# Designing a minibinder against a nuclear transport factor 2 family protein

A valine stands out at this site, on a target helix where side chains from the binder's second and third helices converge. The target is a nuclear transport factor 2 family protein from Pseudomonadota, possibly just one domain of it, and the binder is a helical protein of 76 residues. Every structure and binding effect here is computed, and none has been measured.

Target sequence: MRGAAMTRSSGTVARSLAAELWRLFDAGRFRDALPLLSEDFEAHWPNTRERIRSREDFIALNENYPGAWRCTVRRIEEYTEGVVTVTEIGDGKTGFFAVSFFTVRAGRIAAAEEYFGENGPPPFDRSAWAERY

Starting binder: KKKSEEEDDEIFMYLKKIVKELLEELEEIVKKDGDSEDYKEVIEMKERFEDSEFKTVDEAKEMLIVIIFLIKFFLQ

The two are predicted to dock like this:
């Protein structure tokens, strides 16, 4: 009985919620992501010292961001409070990575803490020690 | 106002019945195909469903959306 019940975990609730959030954002379906976020959701963006105080503001920010952005999830890792995603976001000209720590509670994403890093060339010639890829 | 309140109560009670039934289905799926963290999350969802603050049509609809999404995820 236990062997059959433990044949393979197909995923986690937290993993599936985070993956669906990014799938909807990638599709430009921002308002469809609202139920994935808890009613007390907040986001923090340390790079810019910004706090987004509600799920509605988080969705509206993304919905009103100019341009056509594609979101490609590169990693999803589980941790005690939920999942961390690494997502590459780009419009064909510019791009960046988002490292997002999602807190999951009662089947909803309750918080996000996100760090951003822009794509670009190395800041100086350091090819003696590093290869580009 | 009274009409609107009675209508919302009827819709809420109907959705609540559906949410309850689908939460039970999700729990069974997670027992079979999930892990202990998945089961813990489903128990937390059931606790939210029983919370005295769980009272609105909009909240019931949102929980239903999430439950259906999770059932689909585990079945595929």
């Amino acid at each position: 009985m236990r062997g059959a019940a433990m044949t393979r975990s197909s995923g986690t609730v937290a993993r599936s919620l985070a993956a669906e959030l990014w799938r909807l954002f990638d599709a430009g379906r921002f308002r469809d992501a609202l139920p994935l976020l808890s009613e007390d959701f907040e986001a923090h963006w340390p790079n810019t010292r910004e706090r987004i105080r509600s799920r509605e503001d988080f969705i509206a920010l993304n919905e009103n961001y100019p341009g056509a952005w594609r979101c490609t999830v590169r990693r999803i890792e589980e941790y005690t409070e939920g999942v961390v995603t690494v997502t590459e976001i780009g419009d064909g000209k510019t791009g960046f990575f988002a490292v997002s720590f999602f807190t999951v509670r009662a089947g909803r994403i309750a918080a996000a803490e996100e760090y951003f890093g822009e794509n670009g060339p190395p800041p100086f010639d350091r090819s003696a020690w590093a290869e580009r890829y | 106002k009274k009409k609107s309140e009675e209508e919302d109560d009827e819709i809420f009670m109907y959705l609540k019945k559906i949410v309850k039934e689908l939460l039970e289905e999700l729990e069974e799926i997670v027992k079979k195909d999930g892990d202990s963290e998945d089961y813990k999350e489903v128990i937390e969802m059931k606790e939210r469903f029983e919370d005295s603050e769980f009272k609105t049509v909009d909240e019931a609809k949102e929980m239903l959306i999430v439950i259906i999404f999770l059932i689909k995820f585990f079945l595929q």

That valine is the target's Val13. The binder's second helix also meets the target's Ala106–Gly107 loop, while its third helix reaches Ser16, Leu17, Glu20 and Pro35. Each mutant carries replacements in the binder and is compared with the parent, the best design so far.

## 1. E44W + E62K + F73E

What happens when E44W, E62K and F73E change the charge at widely separated positions?

Prediction: The mutant is far less likely to bind, by the model, and has no reliable pose. In the parent, Glu44 hydrogen-bonds to the backbone of target Ala106, Glu62 forms salt bridges with target Arg55 and Arg108, and Phe73 rests on target Ser16. A lysine facing those arginines could be repelled, though no replacement is tested alone. The parent stays.

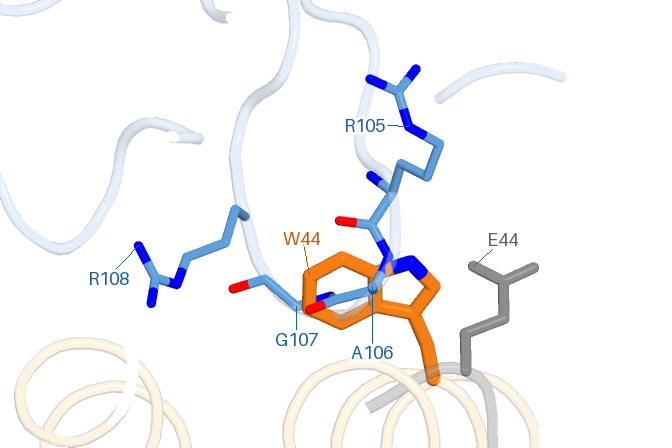
E44W laid onto the parent's pose by target Arg105 to Arg108, with the old side chain gray, the new one orange and target residues blue. These views use one predicted model apiece and draw its polar contacts as dashes; the discussion ignores those that don't recur across predictions.

## 2. E44R + R48Y + I65M

How does the binder take E44R and R48Y on helix 2, with I65M on helix 3?

Prediction: By the model, binding becomes less likely. Binder Tyr48 gains packing on target Ala106, but Arg44 loses the glutamate's hydrogen bond there. Met65 still meets target Pro35, while binder Val66 leaves that proline and Phe69 leaves target Leu17. These losses may outweigh the gain, and the mutant is dropped.

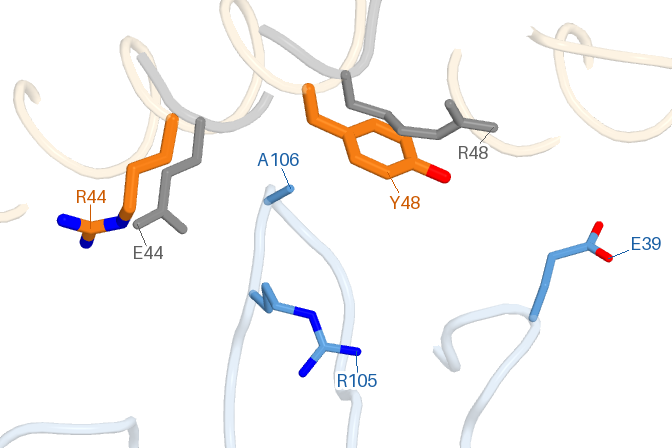
E44R and R48Y near target Glu39, Arg105 and Ala106.

## 3. F73A

What follows when F73A removes a ring from helix 3?

Prediction: The model finds this mutant more likely to bind. Binder Phe73 lies against target Ser16, which Ala73 hardly reaches. Lost contact does not explain a gain, though a bulky ring may be a poor partner for a small polar serine. F73A is carried forward.

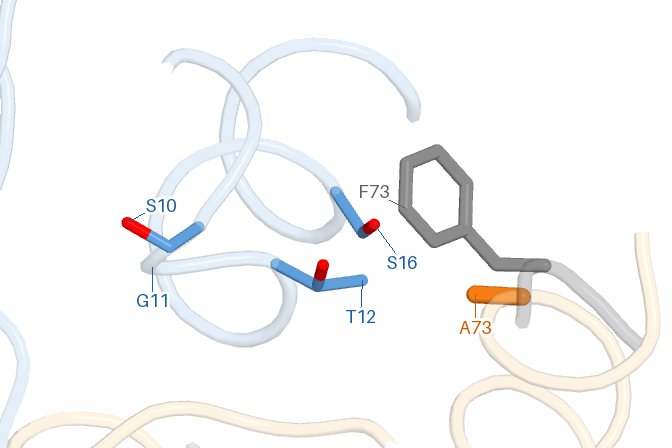
F73A with target Ser10, Gly11, Thr12 and Ser16.

## 4. E37N + E41K

What do E37N and E41K do to helix 2?

Prediction: The pair leaves the design less likely to bind, by the model. Binder Glu41 hydrogen-bonds to the backbone of target Ala106 and Gly107. Lys41 keeps the packing on target Val13 and Val104 but bonds to the backbone of Thr80 instead. Binder Asn37 only brushes the target, and Arg48 settles on target Ala106. Losing the bonds to the loop is a plausible cost, and the parent stands.

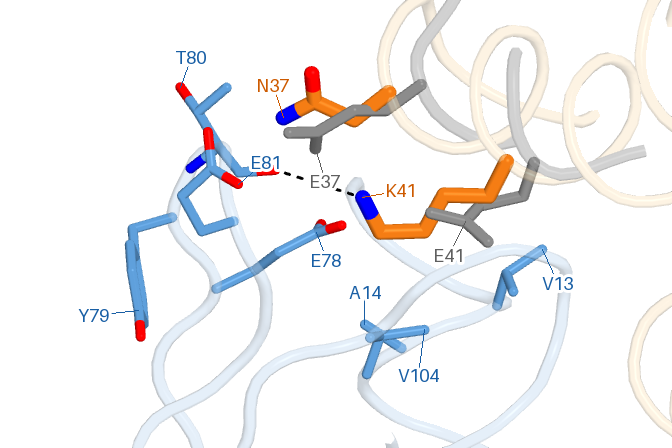
E41K and E37N near target Val13, Glu78, Thr80 and Val104.

## 5. D35N

Does it matter if D35N neutralizes a charge in a binder loop?

Prediction: This mutant is about as likely to bind as the parent, by the model. Binder Asp35 hydrogen-bonds to target Ser10 and the Gly11 backbone, but sits near the like charge of Glu78. Asn35 gives up both the bonds and the repulsion, which may cancel. Asp35 stays.

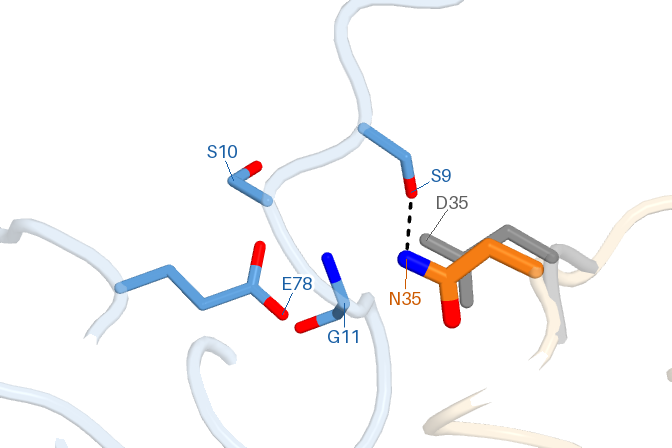
D35N beside target Ser9, Ser10, Gly11 and Glu78.

## 6. R48I + V66I

What comes of placing isoleucines on helices 2 and 3 with R48I and V66I?

Prediction: Binding is more likely, by the model. Binder Ile48 rests on target Ala106, which the arginine only grazes. Ile66, a carbon larger than valine, keeps target Pro35 and also reaches Leu36. Both add nonpolar contact, so the credit cannot be divided. This mutant becomes the parent.

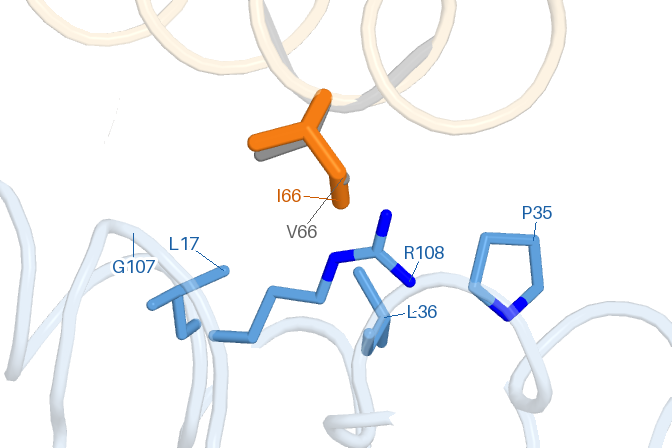
V66I among target Leu17, Pro35, Leu36, Gly107 and Arg108.

## 7. D33S + I66H

How does the design respond to D33S on helix 1 and I66H on helix 3?

Prediction: The model rates it far less likely to bind. Binder position 33 makes no lasting target contact either way. His66 hydrogen-bonds to the backbone of target Pro35 and Gly107, and binder Phe69 gains target Leu36. However, binder Ile65 loses target Pro35 and Leu70 loses Val13. A polar ring in this nonpolar patch probably unsettles its neighbors. Neither replacement is kept.

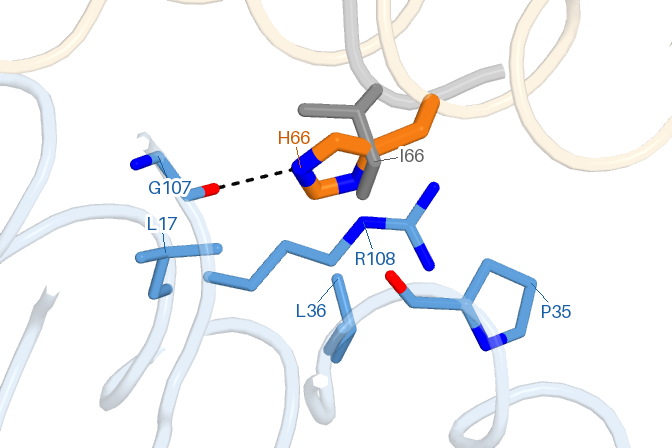
I66H with target Pro35, Leu36, Gly107 and Arg108.

## 8. E41P

What does E41P do within helix 2?

Prediction: The mutant is much less likely to bind, by the model, which cannot place it with confidence. Proline lacks the side-chain group with which binder Glu41 bonds to the target's Ala106–Gly107 backbone. It also lacks a backbone NH and may distort the helix. Glu41 remains.

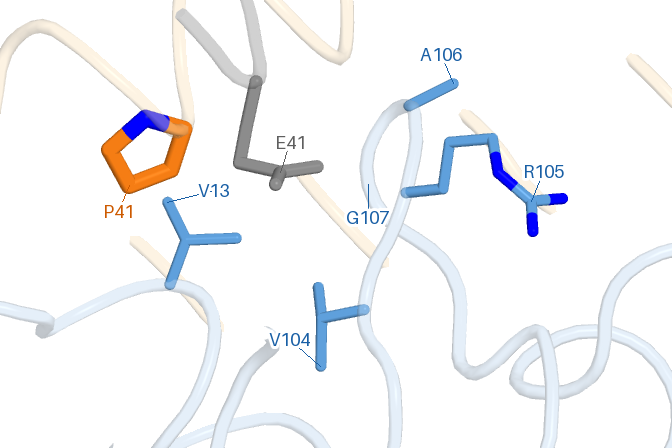
E41P laid onto the parent's pose, with target Val13 and Val104 to Gly107.

## 9. F69S

What happens when F69S puts a small polar residue on helix 3?

Prediction: By the model, the design becomes far less likely to bind. Binder Phe69 spreads across target Ser16, Leu17 and Glu20, whereas serine scarcely reaches this helix. Binder Glu41 also loses its packing on target Val104. The likely cost is the loss of nonpolar bulk at position 69, and the parent is retained.

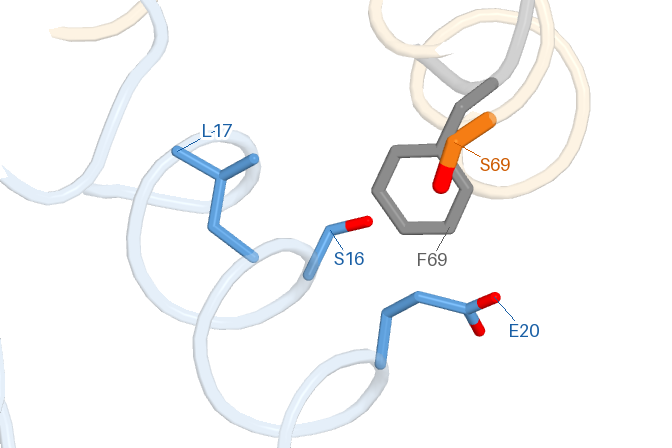
F69S opposite target Ser16, Leu17 and Glu20.

## 10. M45L

What changes when M45L swaps one nonpolar side chain for another?

Prediction: The mutant is far less likely to bind, according to the model. Binder Met45 lies over target Ala106 and Gly107, while Leu45 only skims Ala106. Binder Asp35 also loses its packing on target Ser10. Methionine's longer, unbranched chain probably follows the loop in a way leucine cannot. Met45 stays.

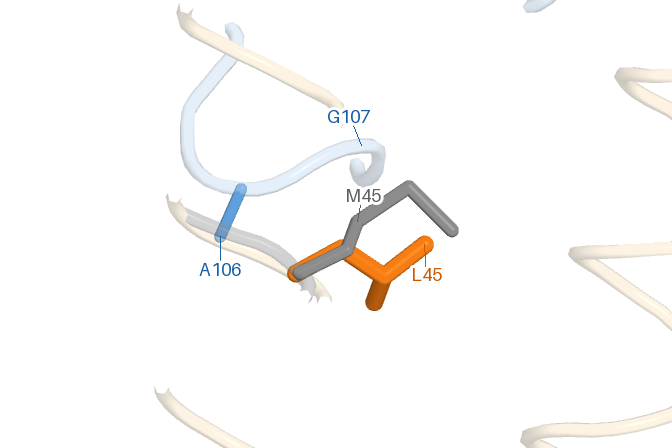
M45L beside target Ala106 and Gly107.

## 11. E37N + E41N + E59Q

What if E37N, E41N and E59Q each turn an acid into an amide?

Prediction: This combination is more likely to bind, by the model. Binder Asn37 gains a hydrogen bond to target Glu78. Asn41 gives up packing on target Val104 and Arg105, but keeps Val13 and the bonds to Ala106 and Gly107. Gln59 removes a like charge near target Glu39. E37N also appears in mutant 4, so its partners seem to matter, but none is isolated. All are carried forward.

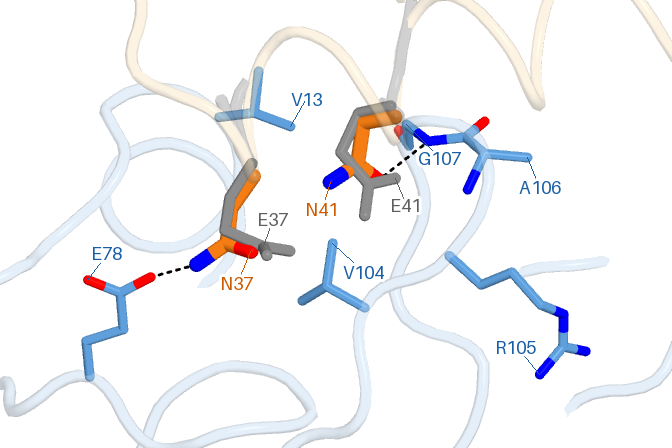
E41N and E37N with target Val13, Glu78, Ala106 and Gly107.

## 12. D35E + N41S + L70M

How do the chemically modest replacements D35E, N41S and L70M fare together?

Prediction: The model makes binding far less likely and gives no dependable pose. In the parent, Asp35 bonds to the backbone of target Gly11, while Asn41 and Leu70 meet target Val13. Serine may be too short to take over Asn41's bonds to the target loop, but the cause is unresolved. The parent stands.

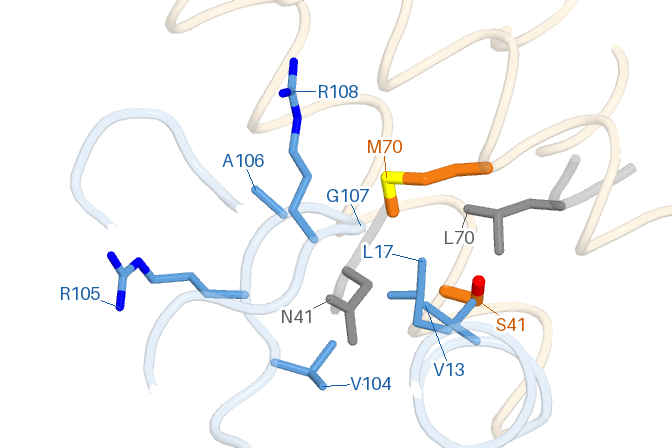
N41S and L70M laid onto the parent's pose, near target Val13, Leu17, Ala106 and Gly107.

## 13. N41L + Q59W + F69N

What results when N41L, Q59W and F69N redistribute polar and nonpolar groups?

Prediction: The design is much less likely to bind, by the model. Binder Leu41 meets target Val13, Val104 and Arg105, but its side chain cannot hydrogen-bond to the loop. Binder Trp59 and Asn69 make only glancing contacts, and Ile65 leaves target Pro35. New contacts elsewhere, including a salt bridge from binder Lys55 to target Glu39, apparently fail to compensate. The mutant is set aside.

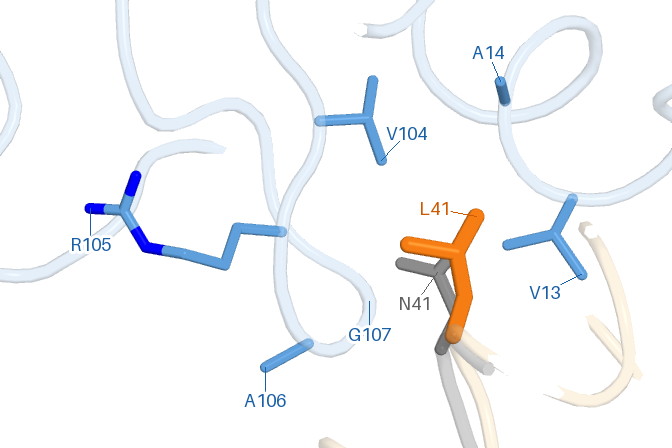
N41L among target Val13 and Val104 to Gly107.

## 14. D35N

How does D35N behave in the present parent?

Prediction: By the model, the likelihood of binding is essentially unchanged. Binder Asn35 trades the backbone bond to target Gly11 for packing there and a hydrogen bond to target Glu78. Binder Asp38 now lies near Glu78, so the repulsion may simply have moved. The parent is kept.

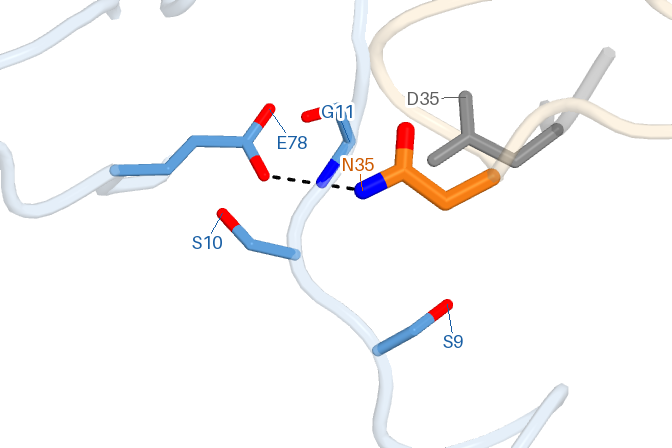
D35N near target Ser9, Ser10, Gly11 and Glu78.

## 15. Q59V + L70F

What do Q59V and L70F bring to helix 3?

Prediction: They make the design less likely to bind, by the model. Binder Val59, like glutamine, hardly meets the target. Phe70 keeps target Val13 and adds Leu17 and Gly107, and binder Asn41 also gains packing on Gly107. These extra contacts do not explain the decline, and neither replacement is adopted.

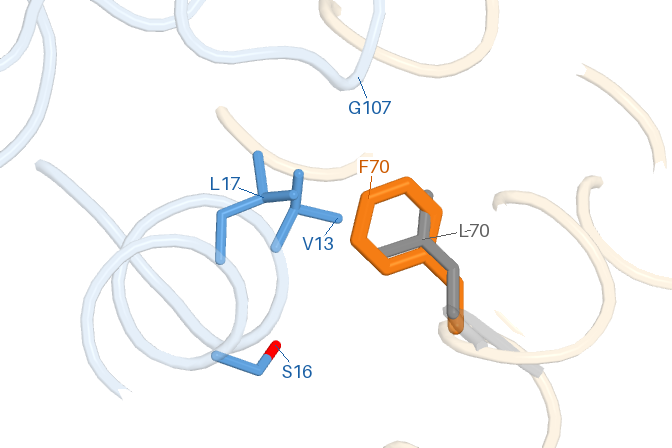
L70F with target Val13, Ser16, Leu17 and Gly107.

## 16. V19I + D35N + L70I

Where do V19I, D35N and L70I leave the design?

Prediction: It is about as likely to bind as before, by the model. Binder position 19, on helix 1, stays clear of the target, and Ile70 meets target Val13 as leucine does. Binder Asn35 bonds to target Glu78 and the Ser9 backbone, while Asp38 again nears Glu78. Position 70 seems to tolerate either aliphatic shape. The parent stays.

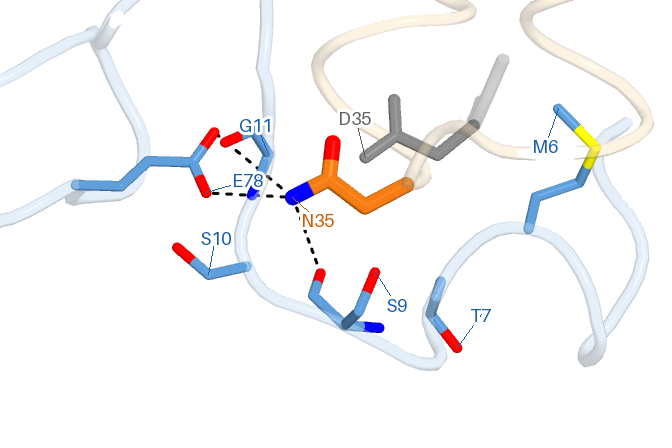
D35N with target Met6, Thr7, Ser9, Ser10, Gly11 and Glu78.

## 17. D35N + F69V

What happens when D35N accompanies F69V?

Prediction: The model finds binding about equally likely. Binder Asn35 only brushes the target, and Val69 keeps target Glu20 while losing Ser16 and Leu17. Meanwhile, binder Asn37 gains target Ser9 and Ser10, and Ile66 gains Arg108, which may compensate. Set beside the serine and asparagine mutants, this suggests that nonpolar character matters more at position 69 than a ring. The parent is retained.

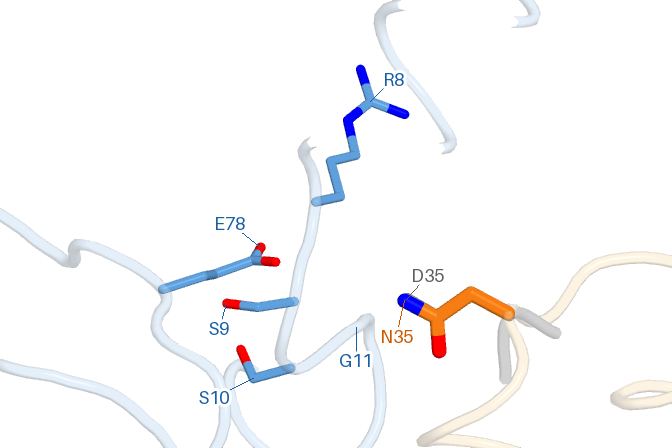
D35N beside target Arg8 to Gly11 and Glu78.

## 18. D38K + E44K

What follows when D38K and E44K reverse charges on helix 2?

Prediction: The mutant is far less likely to bind, by the model, and finds no trustworthy pose. In the parent, Asp38 bonds to the backbone of target Thr12 and Val13, and Glu44 to that of Ala106. Lysine's side chain cannot accept hydrogen bonds as these acids can, although either replacement could be responsible. Both are discarded.

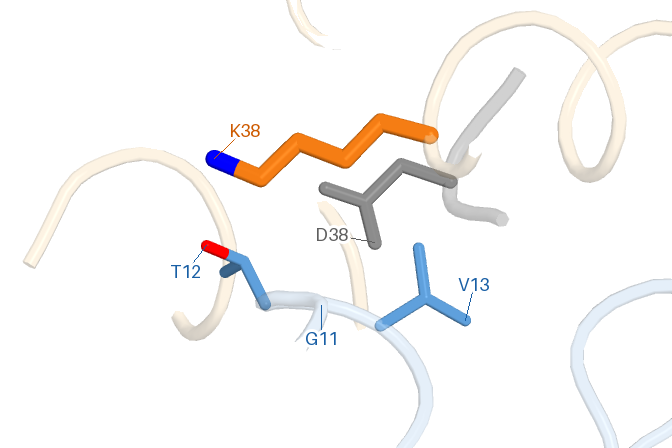
D38K laid onto the parent's pose, with target Gly11, Thr12 and Val13.

## The final design

The best design is mutant 11, which carries E37N + E41N + R48I + E59Q + V66I + F73A. By the model, it is far more likely to bind than the starting binder, and its interface is predicted with confidence.

Final binder: KKKSEEEDDEIFMYLKKIVKELLEELEEIVKKDGDSNDYKNVIEMKEIFEDSEFKTVDQAKEMLIIIIFLIKAFLQ

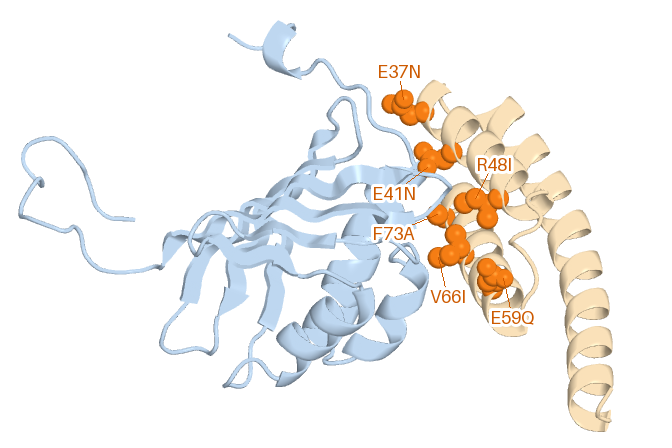
The whole final complex, with the target pale blue, the binder pale orange and side chains that differ from the start as orange spheres.

## What this target wants

On binder helix 2, the predictions favor polar groups that meet the target's backbone: Asp38 at Thr12 and Val13, and Asn41 or Glu41, together with Glu44, at the Ala106–Gly107 loop. They prefer methionine to leucine at binder position 45, over that same loop. Binder Asn37, bonded to target Glu78, and Ile48 belong to favorable combinations.

On helix 3, they favor nonpolar side chains: Ile65 and Ile66 around target Pro35, Phe69 or perhaps valine against the helix bearing Glu20, and leucine or isoleucine at 70 against Val13. Binder Phe74, never varied, also meets that valine. Glu62 pairs with the target's arginines, neutral Gln59 suits the neighborhood of target Glu39, and alanine is preferred to phenylalanine at 73. Binder position 35 accepts aspartate or asparagine.

The predictions argue against proline at 41 and serine at 69. With less certainty, because they come in combinations, they also disfavor positive charges at 38, 41, 44 and 62, histidine at 66, and side chains at 41 that give up the bonds to the target loop.